Fitting an antibody to a bacterial protein tyrosine phosphatase

The binder covers a patch of loops and neighbouring helices on a bacterial protein tyrosine phosphatase, a surface that mixes aromatic rings with charged side chains. Every structure and every effect on binding described here is computed, not measured.

Target sequence: MSQTNHQPIRVLFVCLGNICRSPLAEGVFRKLVDEAGLTAHFEIDSAGTGPWHVGEPADRRMQRTARRHGVDLSGHVARQLGREDLARYDHIYVMDRENLEDVLRLDRDGRFRHKVELFRTFDPEPGDGEVPDPYYGGERGFEEVYQIVERTARRLLEHLVSLYKLKETADLSR

Starting antibody Fv: VH: EVQLVQSGAEVKKPGASVKVSCKASGYIFTDYSMHWVRQAPGQGLEWMGRINPNSGDTNYAQKFQGRVTMTRDTSISTAYMELSRLRSDDTAVYYCARSDYAYWGQGTLVTVSS VL: QSVLTQPPSVSEAPRQRVTISCSGSSSNIGGFILHWYQQLPGKAPKLLIYYYDHRLAGVSDRFSGSKSGTSASLAISGLQSEDEADYYCAALYLYSFELVFGGGTKLTVL

The predicted pose of the binder on its target:
Amino acid sequence: MSQTNHQPIRVLFVCLGNICRSPLAEGVFRKLVDEAGLTAHFEIDSAGTGPWHVGEPADRRMQRTARRHGVDLSGHVARQLGREDLARYDHIYVMDRENLEDVLRLDRDGRFRHKVELFRTFDPEPGDGEVPDPYYGGERGFEEVYQIVERTARRLLEHLVSLYKLKETADLSR
Amino acid sequence: EVQLVQSGAEVKKPGASVKVSCKASGYIFTDYSMHWVRQAPGQGLEWMGRINPNSGDTNYAQKFQGRVTMTRDTSISTAYMELSRLRSDDTAVYYCARSDYAYWGQGTLVTVSS
Amino acid sequence: QSVLTQPPSVSEAPRQRVTISCSGSSSNIGGFILHWYQQLPGKAPKLLIYYYDHRLAGVSDRFSGSKSGTSASLAISGLQSEDEADYYCAALYLYSFELVFGGGTKLTVL
Repeated sequence: MSQTNHQPIRVLFVCLGNICRSPLAEGVFRKLVDEAGLTAHFEIDSAGTGPWHVGEPADRRMQRTARRHGVDLSGHVARQLGREDLARYDHIYVMDRENLEDVLRLDRDGRFRHKVELFRTFDPEPGDGEVPDPYYGGERGFEEVYQIVERTARRLLEHLVSLYKLKETADLSR
Repeated sequence: EVQLVQSGAEVKKPGASVKVSCKASGYIFTDYSMHWVRQAPGQGLEWMGRINPNSGDTNYAQKFQGRVTMTRDTSISTAYMELSRLRSDDTAVYYCARSDYAYWGQGTLVTVSS
Repeated sequence: QSVLTQPPSVSEAPRQRVTISCSGSSSNIGGFILHWYQQLPGKAPKLLIYYYDHRLAGVSDRFSGSKSGTSASLAISGLQSEDEADYYCAALYLYSFELVFGGGTKLTVL
């Protein structure tokens, strides 16, 4: 029998509505994982802390911005974070401190708080450590969010590759 | 650009039903849930429920459960709220609002008088 | 009864600053998100502040929101007569679709 490490690394991105920041982080991270030849090593999803956008697609403005950068969010359907997600996922990355508080409040027993951290801590230029919410702002905010998310997701992938020793399995033929 | 246009004012007797429409334009109707909120004369705002126009799924405030029905017709980008067994304290302006709460209909006055 | 408590009215002179409070009275398991609305007479509510303290695009910087514990505040500086309106806080609960409005605050500019 092959090695017991066939299980994927489960990564969840979380924002408020699951229509802008977390679908983008999911899509960007998935693209980077695929480009690195690591598709089989990851299970990637996103969720929102609030319910009011459940069943909606990703915001069309976010989709347009992502598409300009080769990221396809057209299959996304917003969903709300549940307690079962805290058990299922190995790493949970939240976009801002309000998201962090809300996820930790869902973890009534404190069993999963070690899995939850601010996404933007992986940004080499972290600013205030948060990914701003572009939803109610003007159109230019979506490109700014894309740049933050793309930069951060690259370093996150490097971190997880190192943490799980995936560099021995990376495709070097490219 | 985004517009929510509601049906006109109505006068009803106690025990009747009313159905208010909300026609959306300037965006993809099935992308956003629609909420219904009412305001009695001189009173604050009261949330009634919401509908996901893509799936048809609804959630109603407990106060209105059993009296309110929210539906939609995606072919004409229109949401509906029907309130049955009307009574005088249902006299209010009824608003539709998109799930982002930045776009509201103009309101529909429903008067229930004996 | 409202979950969110607002003063029924506030008044202040032109060019001055006023603060409108909004406080929650119920415990909640998942918390909530709070918005602020302005309602001019005979008009639908207009979103001013979302997510406690973020101004909607096109809203004057005389309007600001803040959060402290289980309370939120709307501040209006440089008061003008056109600011006379009703102001509502609204709570969006994270683990239900329930949306709760405060009772509203009538602002008078004297």

Binder residues are marked VH or VL and numbered sequentially along each chain, without an antibody numbering scheme; unmarked residues belong to the target. Each round is compared with the incumbent, the best design so far.

What happens with arginine in place of VL Tyr50 and lysine in place of VL Tyr51? The first tyrosine, in the framework, rests against Tyr136, and the second, in CDR-L2, against Leu16 and Glu98. Predicted binding is sharply reduced, and no reliable bound arrangement emerges. Flexible cations may be poor substitutes for these rings, though neither swap can be blamed alone.

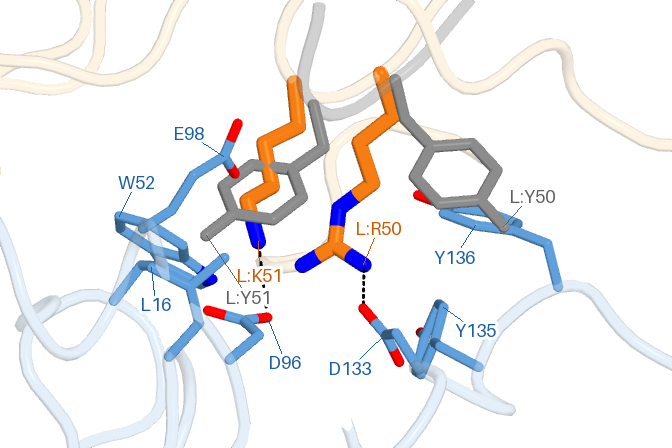
VL Tyr50 to arginine and VL Tyr51 to lysine near Leu16, Glu98 and Tyr136, with old side chains gray, new ones orange and target residues blue. These views use one predicted model apiece and draw its polar contacts as dashes; only those that persist from model to model count as bonds in the text.

How does tyrosine fare in place of VH Asp31? This CDR-H1 aspartate lies against Pro57 and forms a salt bridge with Arg60. Predicted binding falls steeply. The model cannot place the antibody with confidence, plausibly because a bulky, neutral ring cannot sustain the charge pair.

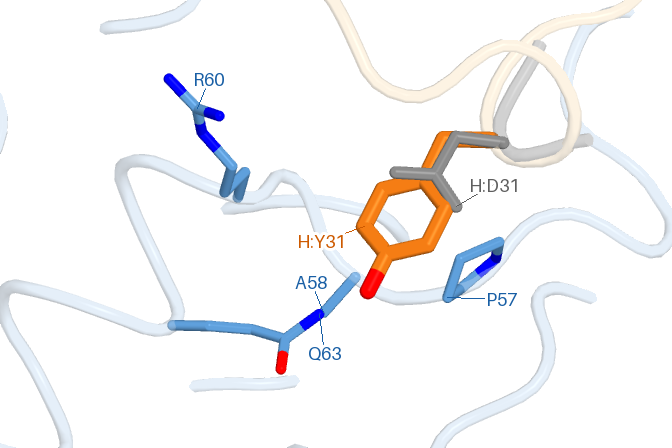
VH Asp31 to tyrosine, beside Pro57 and Arg60.

What about tryptophan in place of VH Arg50, a CDR-H2 residue that only grazes Val54? The swap greatly reduces predicted binding and leaves the docking uncertain. So faint an original contact does not explain the loss.

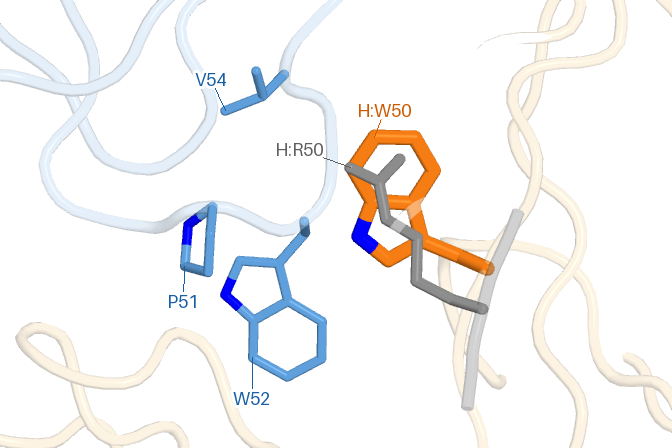
VH Arg50 to tryptophan, near Pro51, Trp52 and Val54.

What does arginine do in place of VL Phe32, which sits in CDR-L1 with no lasting hold on the target? Predicted binding is improved, and this design becomes the incumbent. The arginine lies against Leu16 and Trp52 and forms salt bridges with Glu98, Glu101 and Asp102. Some hydrogen bonds elsewhere come and go, but the likely gain is a long cation reaching an acidic helix.

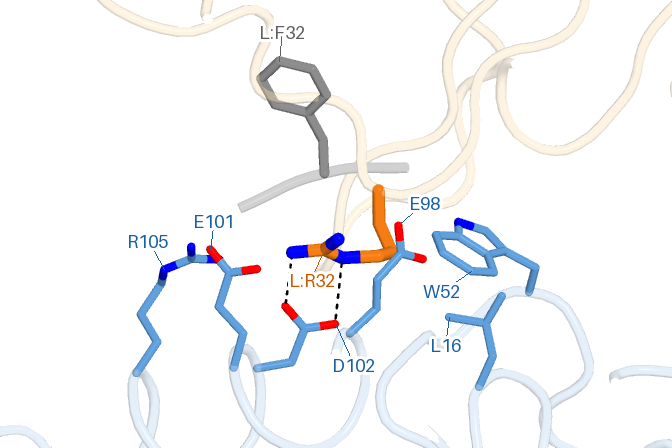
VL Phe32 to arginine, with Leu16, Trp52, Glu98, Glu101 and Asp102.

What follows from asparagine in place of VL Tyr51 together with tryptophan in place of VL Phe97? The tyrosine now touches Leu16 and Tyr136 and hydrogen-bonds to Asp133; the phenylalanine, in CDR-L3, meets Pro51 and Trp52. The pair improves predicted binding and is carried forward. The asparagine merely brushes Glu98, while the tryptophan keeps the old ring's partners and adds Val54. Broader nonpolar contact may outweigh the losses around Tyr136, but the swaps cannot be credited separately.

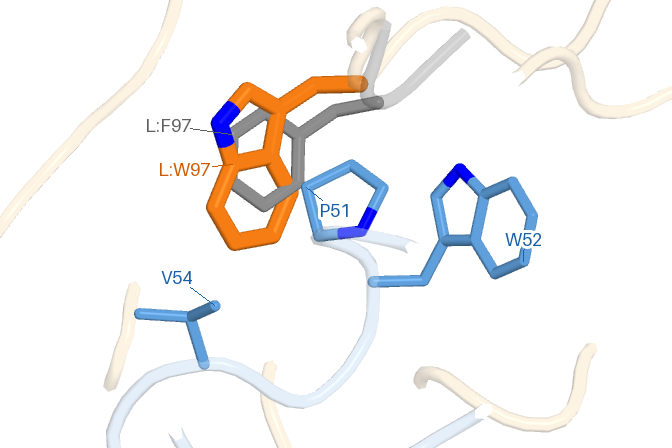
VL Phe97 to tryptophan, with Pro51, Trp52 and Val54.

How does the design respond to histidine in place of VH Ser33 and isoleucine in place of VL Leu56? The CDR-H1 serine hydrogen-bonds to Glu56 through backbone and side chain, and the CDR-L2 leucine skims Tyr136. Predicted binding is much reduced. The antibody shifts: the isoleucine settles against Tyr136, the histidine hardly reaches His53 and Glu56, and VH Asp31 leaves Pro57 and Arg60 for Arg61 and Arg64. That displacement may be the cost, though which swap drives it is unclear.

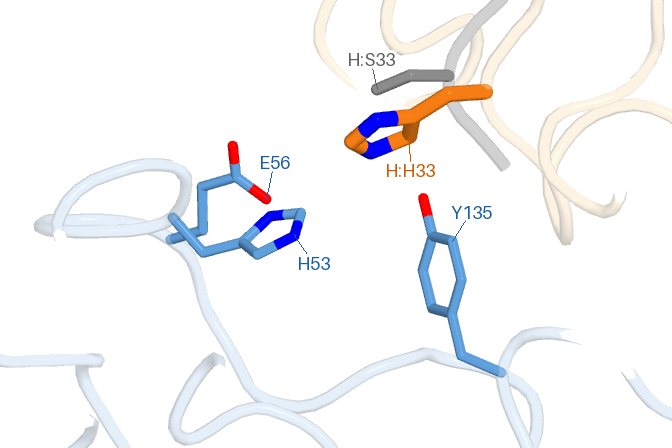
VH Ser33 to histidine near His53, Glu56 and Tyr135, with the old binder laid onto the new pose.

And arginine in place of VH Tyr32, with glutamine in place of VL Leu99? The CDR-H1 tyrosine lightly touches Glu56 and Tyr135, while the CDR-L3 leucine has no regular partner. Predicted binding improves, and both swaps join the incumbent. The arginine forms salt bridges with Glu56 and Asp59 and a hydrogen bond with Tyr135; the glutamine stays unengaged. Elsewhere, VL Asn51 gains a hydrogen bond to Glu98. Charge pairing is the likeliest explanation, although the arginine is not tested alone.

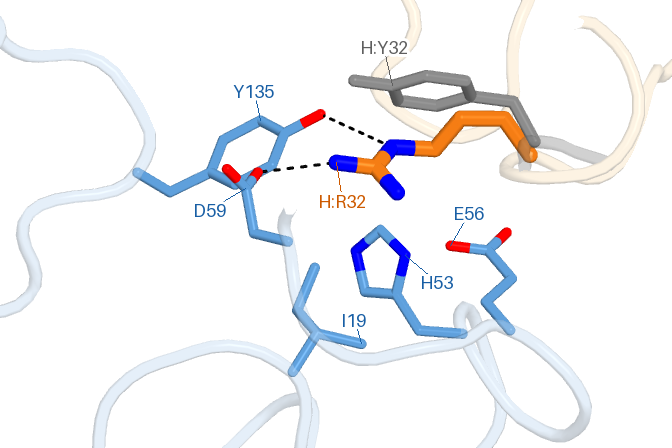
VH Tyr32 to arginine, with Glu56, Asp59 and Tyr135.

What comes of asparagine in place of VH Asp31, the partner of Pro57 and Arg60? Predicted binding drops a long way. The asparagine still meets Pro57, but the salt bridge is gone, as is the VL Asn51 hydrogen bond to Glu98. Since the two side chains are similar in shape, the negative charge appears to be what matters.

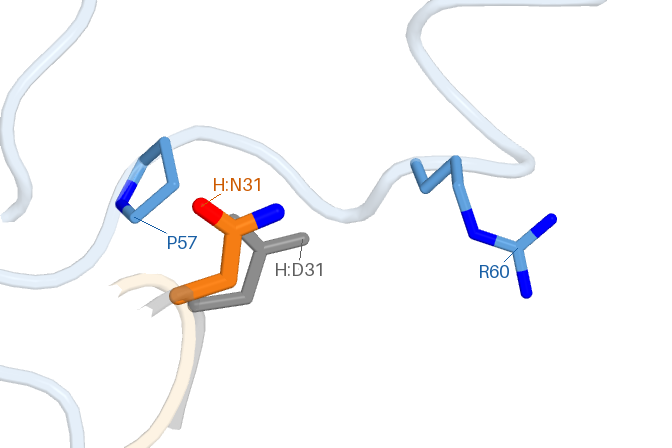
VH Asp31 to asparagine, beside Pro57 and Arg60.

How does phenylalanine behave in place of VL Tyr95, which leans on Gln80 from CDR-L3? Predicted binding is essentially unchanged, so the incumbent stays. The new ring touches Gln80 and Leu106, and the hydroxyl seems dispensable.

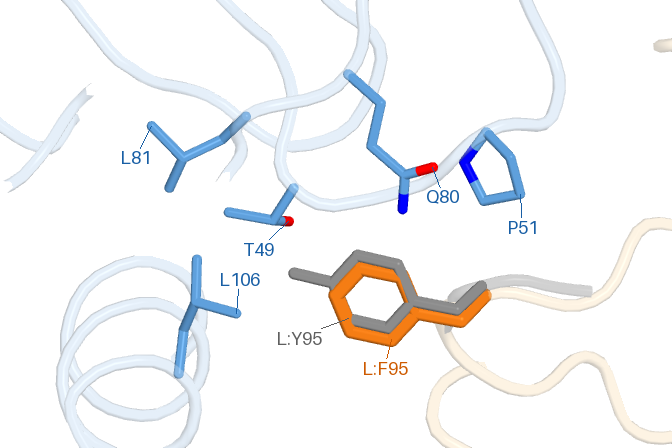
VL Tyr95 to phenylalanine, near Gln80 and Leu106.

What does tyrosine in place of VH Asp31 do on the present incumbent, where the aspartate still engages Pro57 and Arg60? Once again predicted binding is heavily reduced, with no dependable placement of the antibody. The gains made elsewhere apparently cannot cover for the missing charge.

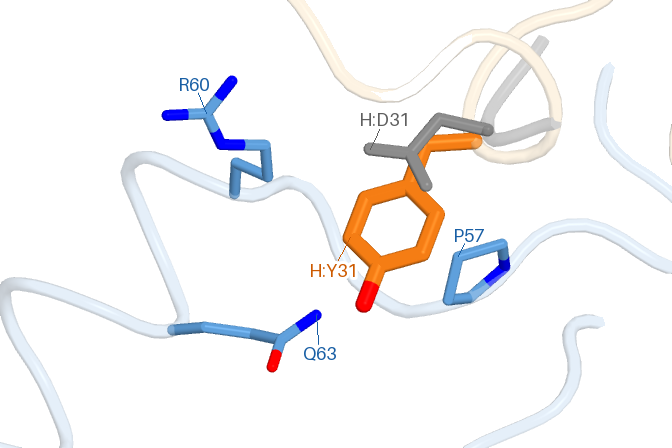
VH Asp31 to tyrosine, near Pro57, Arg60 and Gln63.

What if tryptophan stands in place of VL Tyr95, the ring against Gln80? Predicted binding stays about level, and the swap is not kept. The tryptophan finds no consistent contact, which suggests that this side chain contributes little.

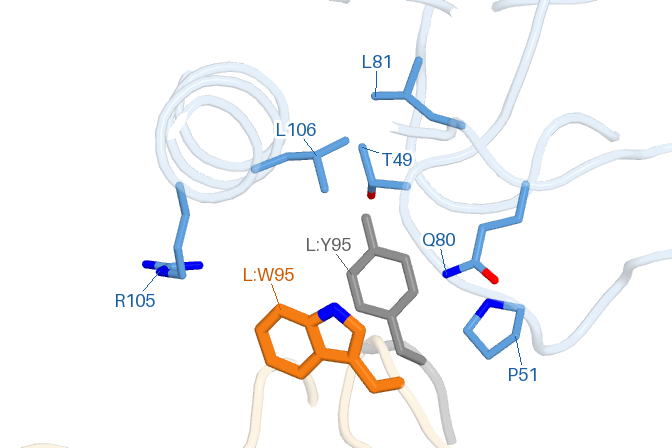
VL Tyr95 to tryptophan, near Gln80, Arg105 and Leu106.

How about tyrosine in place of VL Ser96, whose backbone hydrogen-bonds to Trp52 from CDR-L3? There is no real change in predicted binding, and the serine remains. The bond survives, presumably because the side chain plays no part in it.

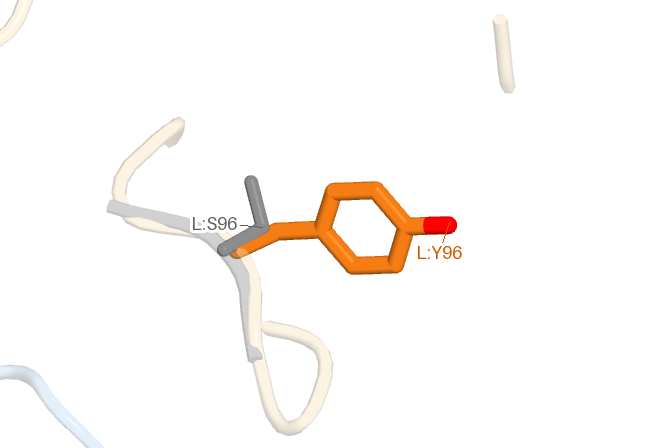
VL Ser96 to tyrosine, with no target residue close enough to draw.

What is the effect of asparagine in place of VL Arg32, currently salt-bridged to Glu98 and Asp102? Predicted binding is reduced. The asparagine makes no steady contact, probably because it lacks both reach and charge, and the VL Ser96 bond to Trp52 also disappears.

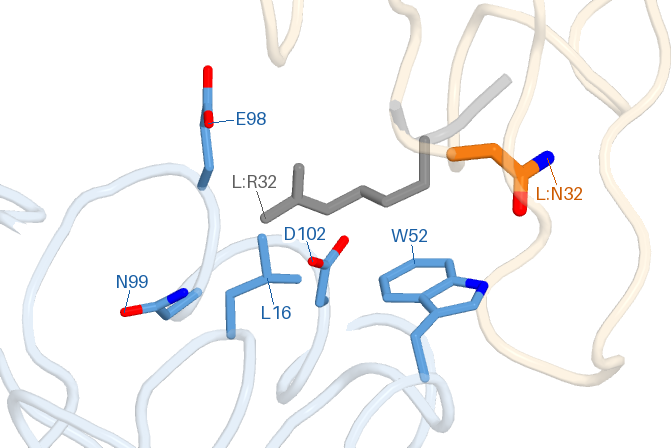
VL Arg32 to asparagine, near Trp52, Glu98 and Asp102.

How does histidine alone fare in place of VH Ser33, whose backbone bonds to Glu56? Predicted binding is improved, giving a new incumbent. The histidine keeps that bond, rests against Glu56 and hydrogen-bonds to the backbone of Val54, which likely tightens the fit. Its earlier showing came with VL Ile56 and without VH Arg32 or VL Gln99, so either the companion swap or the background could explain the difference.

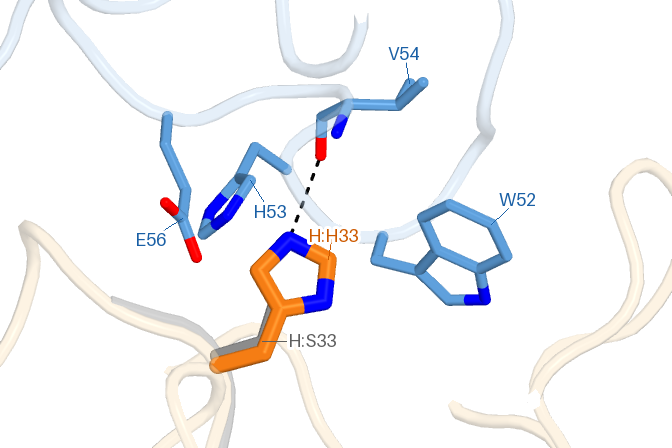
VH Ser33 to histidine, with His53, Val54 and Glu56.

What about alanine in place of VH Asp31 and lysine in place of VH Arg32? The aspartate meets Pro57 and pairs with Arg60. The arginine bonds to Glu56, Asp59 and Tyr135, while sitting near the like charge of Arg61. Together the swaps cut predicted binding severely, and no trustworthy complex results. Losing the aspartate could suffice, as earlier rounds suggest, so lysine cannot be judged separately.

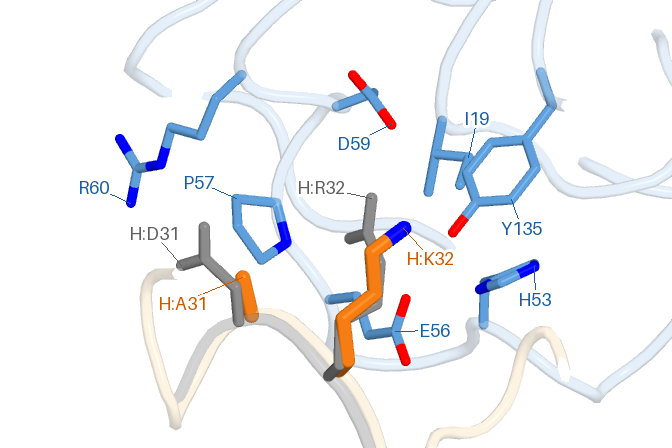
VH Asp31 to alanine and VH Arg32 to lysine near Glu56, Asp59 and Arg60, with the variant laid onto the earlier design's pose.

What happens with aspartate in place of VL Ser96, the backbone partner of Trp52? Predicted binding holds roughly steady, and the incumbent stands. The backbone bond persists, again pointing to a tolerant side-chain position.

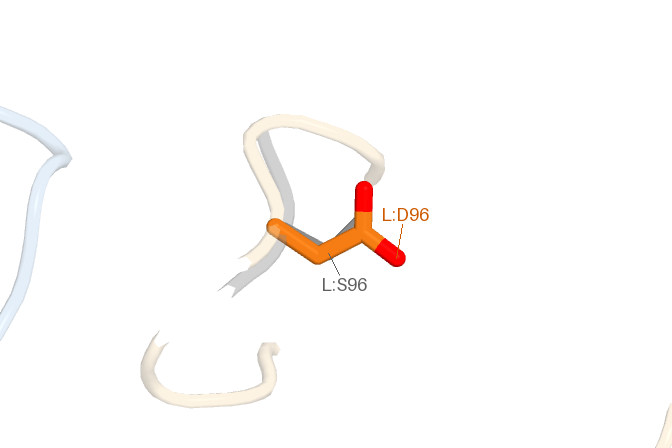
VL Ser96 to aspartate, with no target residue near enough to show.

How do asparagine in place of VL Arg32 and tyrosine in place of VL Trp97 combine? The arginine pairs with Glu98 and Asp102, and the tryptophan lies against Pro51 and Trp52. Predicted binding is reduced, and neither swap is kept. The tyrosine preserves those ring contacts, but the asparagine is disengaged. The lost salt bridges are the likely cause, since asparagine alone also lowered predicted binding.

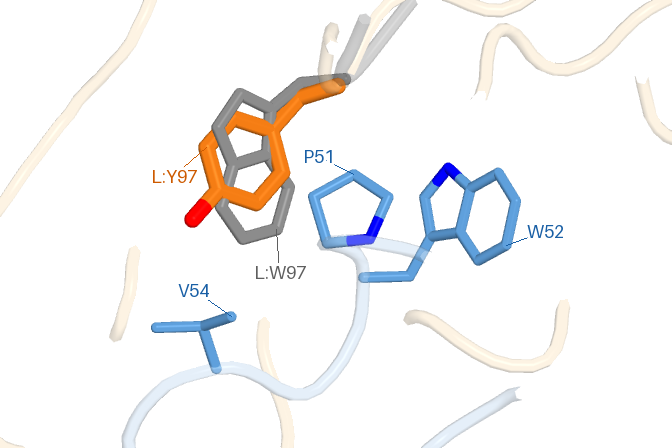
VL Trp97 to tyrosine, with Pro51, Trp52 and Val54.

The best design overall carries VH Arg32 and His33 with VL Arg32, Asn51, Trp97 and Gln99. Its interface is modelled with confidence, and its predicted binding is greatly improved over the start.

Final sequences: VH: EVQLVQSGAEVKKPGASVKVSCKASGYIFTDRHMHWVRQAPGQGLEWMGRINPNSGDTNYAQKFQGRVTMTRDTSISTAYMELSRLRSDDTAVYYCARSDYAYWGQGTLVTVSS VL: QSVLTQPPSVSEAPRQRVTISCSGSSSNIGGRILHWYQQLPGKAPKLLIYNYDHRLAGVSDRFSGSKSGTSASLAISGLQSEDEADYYCAALYLYSWEQVFGGGTKLTVL

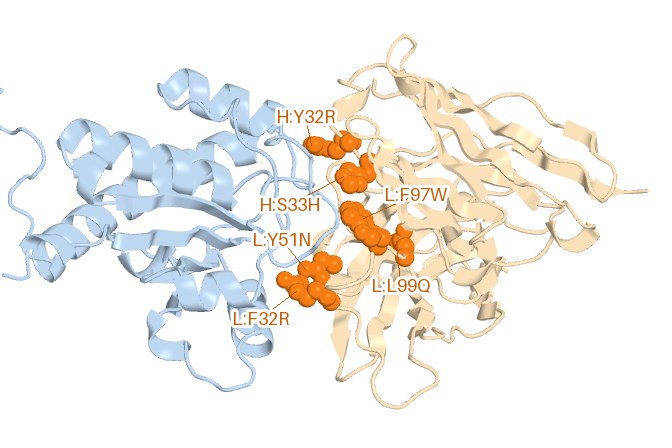
The whole final complex, with the target pale blue, the binder pale orange and side chains that differ from the start as orange spheres.

The predictions favor matched charges on this target: aspartate at VH 31 for Arg60, arginine at VH 32 for Glu56 and Asp59, and arginine at VL 32 for Glu98 and Asp102. They also favor histidine at VH 33, in this setting, to bond with the Val54 backbone. The modelled interface further rests on an aromatic ring at VL 97 against Pro51 and Trp52, on VL Ile33 and Leu92 beside Trp52, and on VH Asp100 and VL Tyr50 at Tyr136. VL 95 accepts each aromatic tried, and VL 96 appears to need only its backbone.

The predictions argue against removing the charge at VH 31, putting a short neutral residue at VL 32, placing tryptophan at VH 50, or making VL 50 and 51 positive together.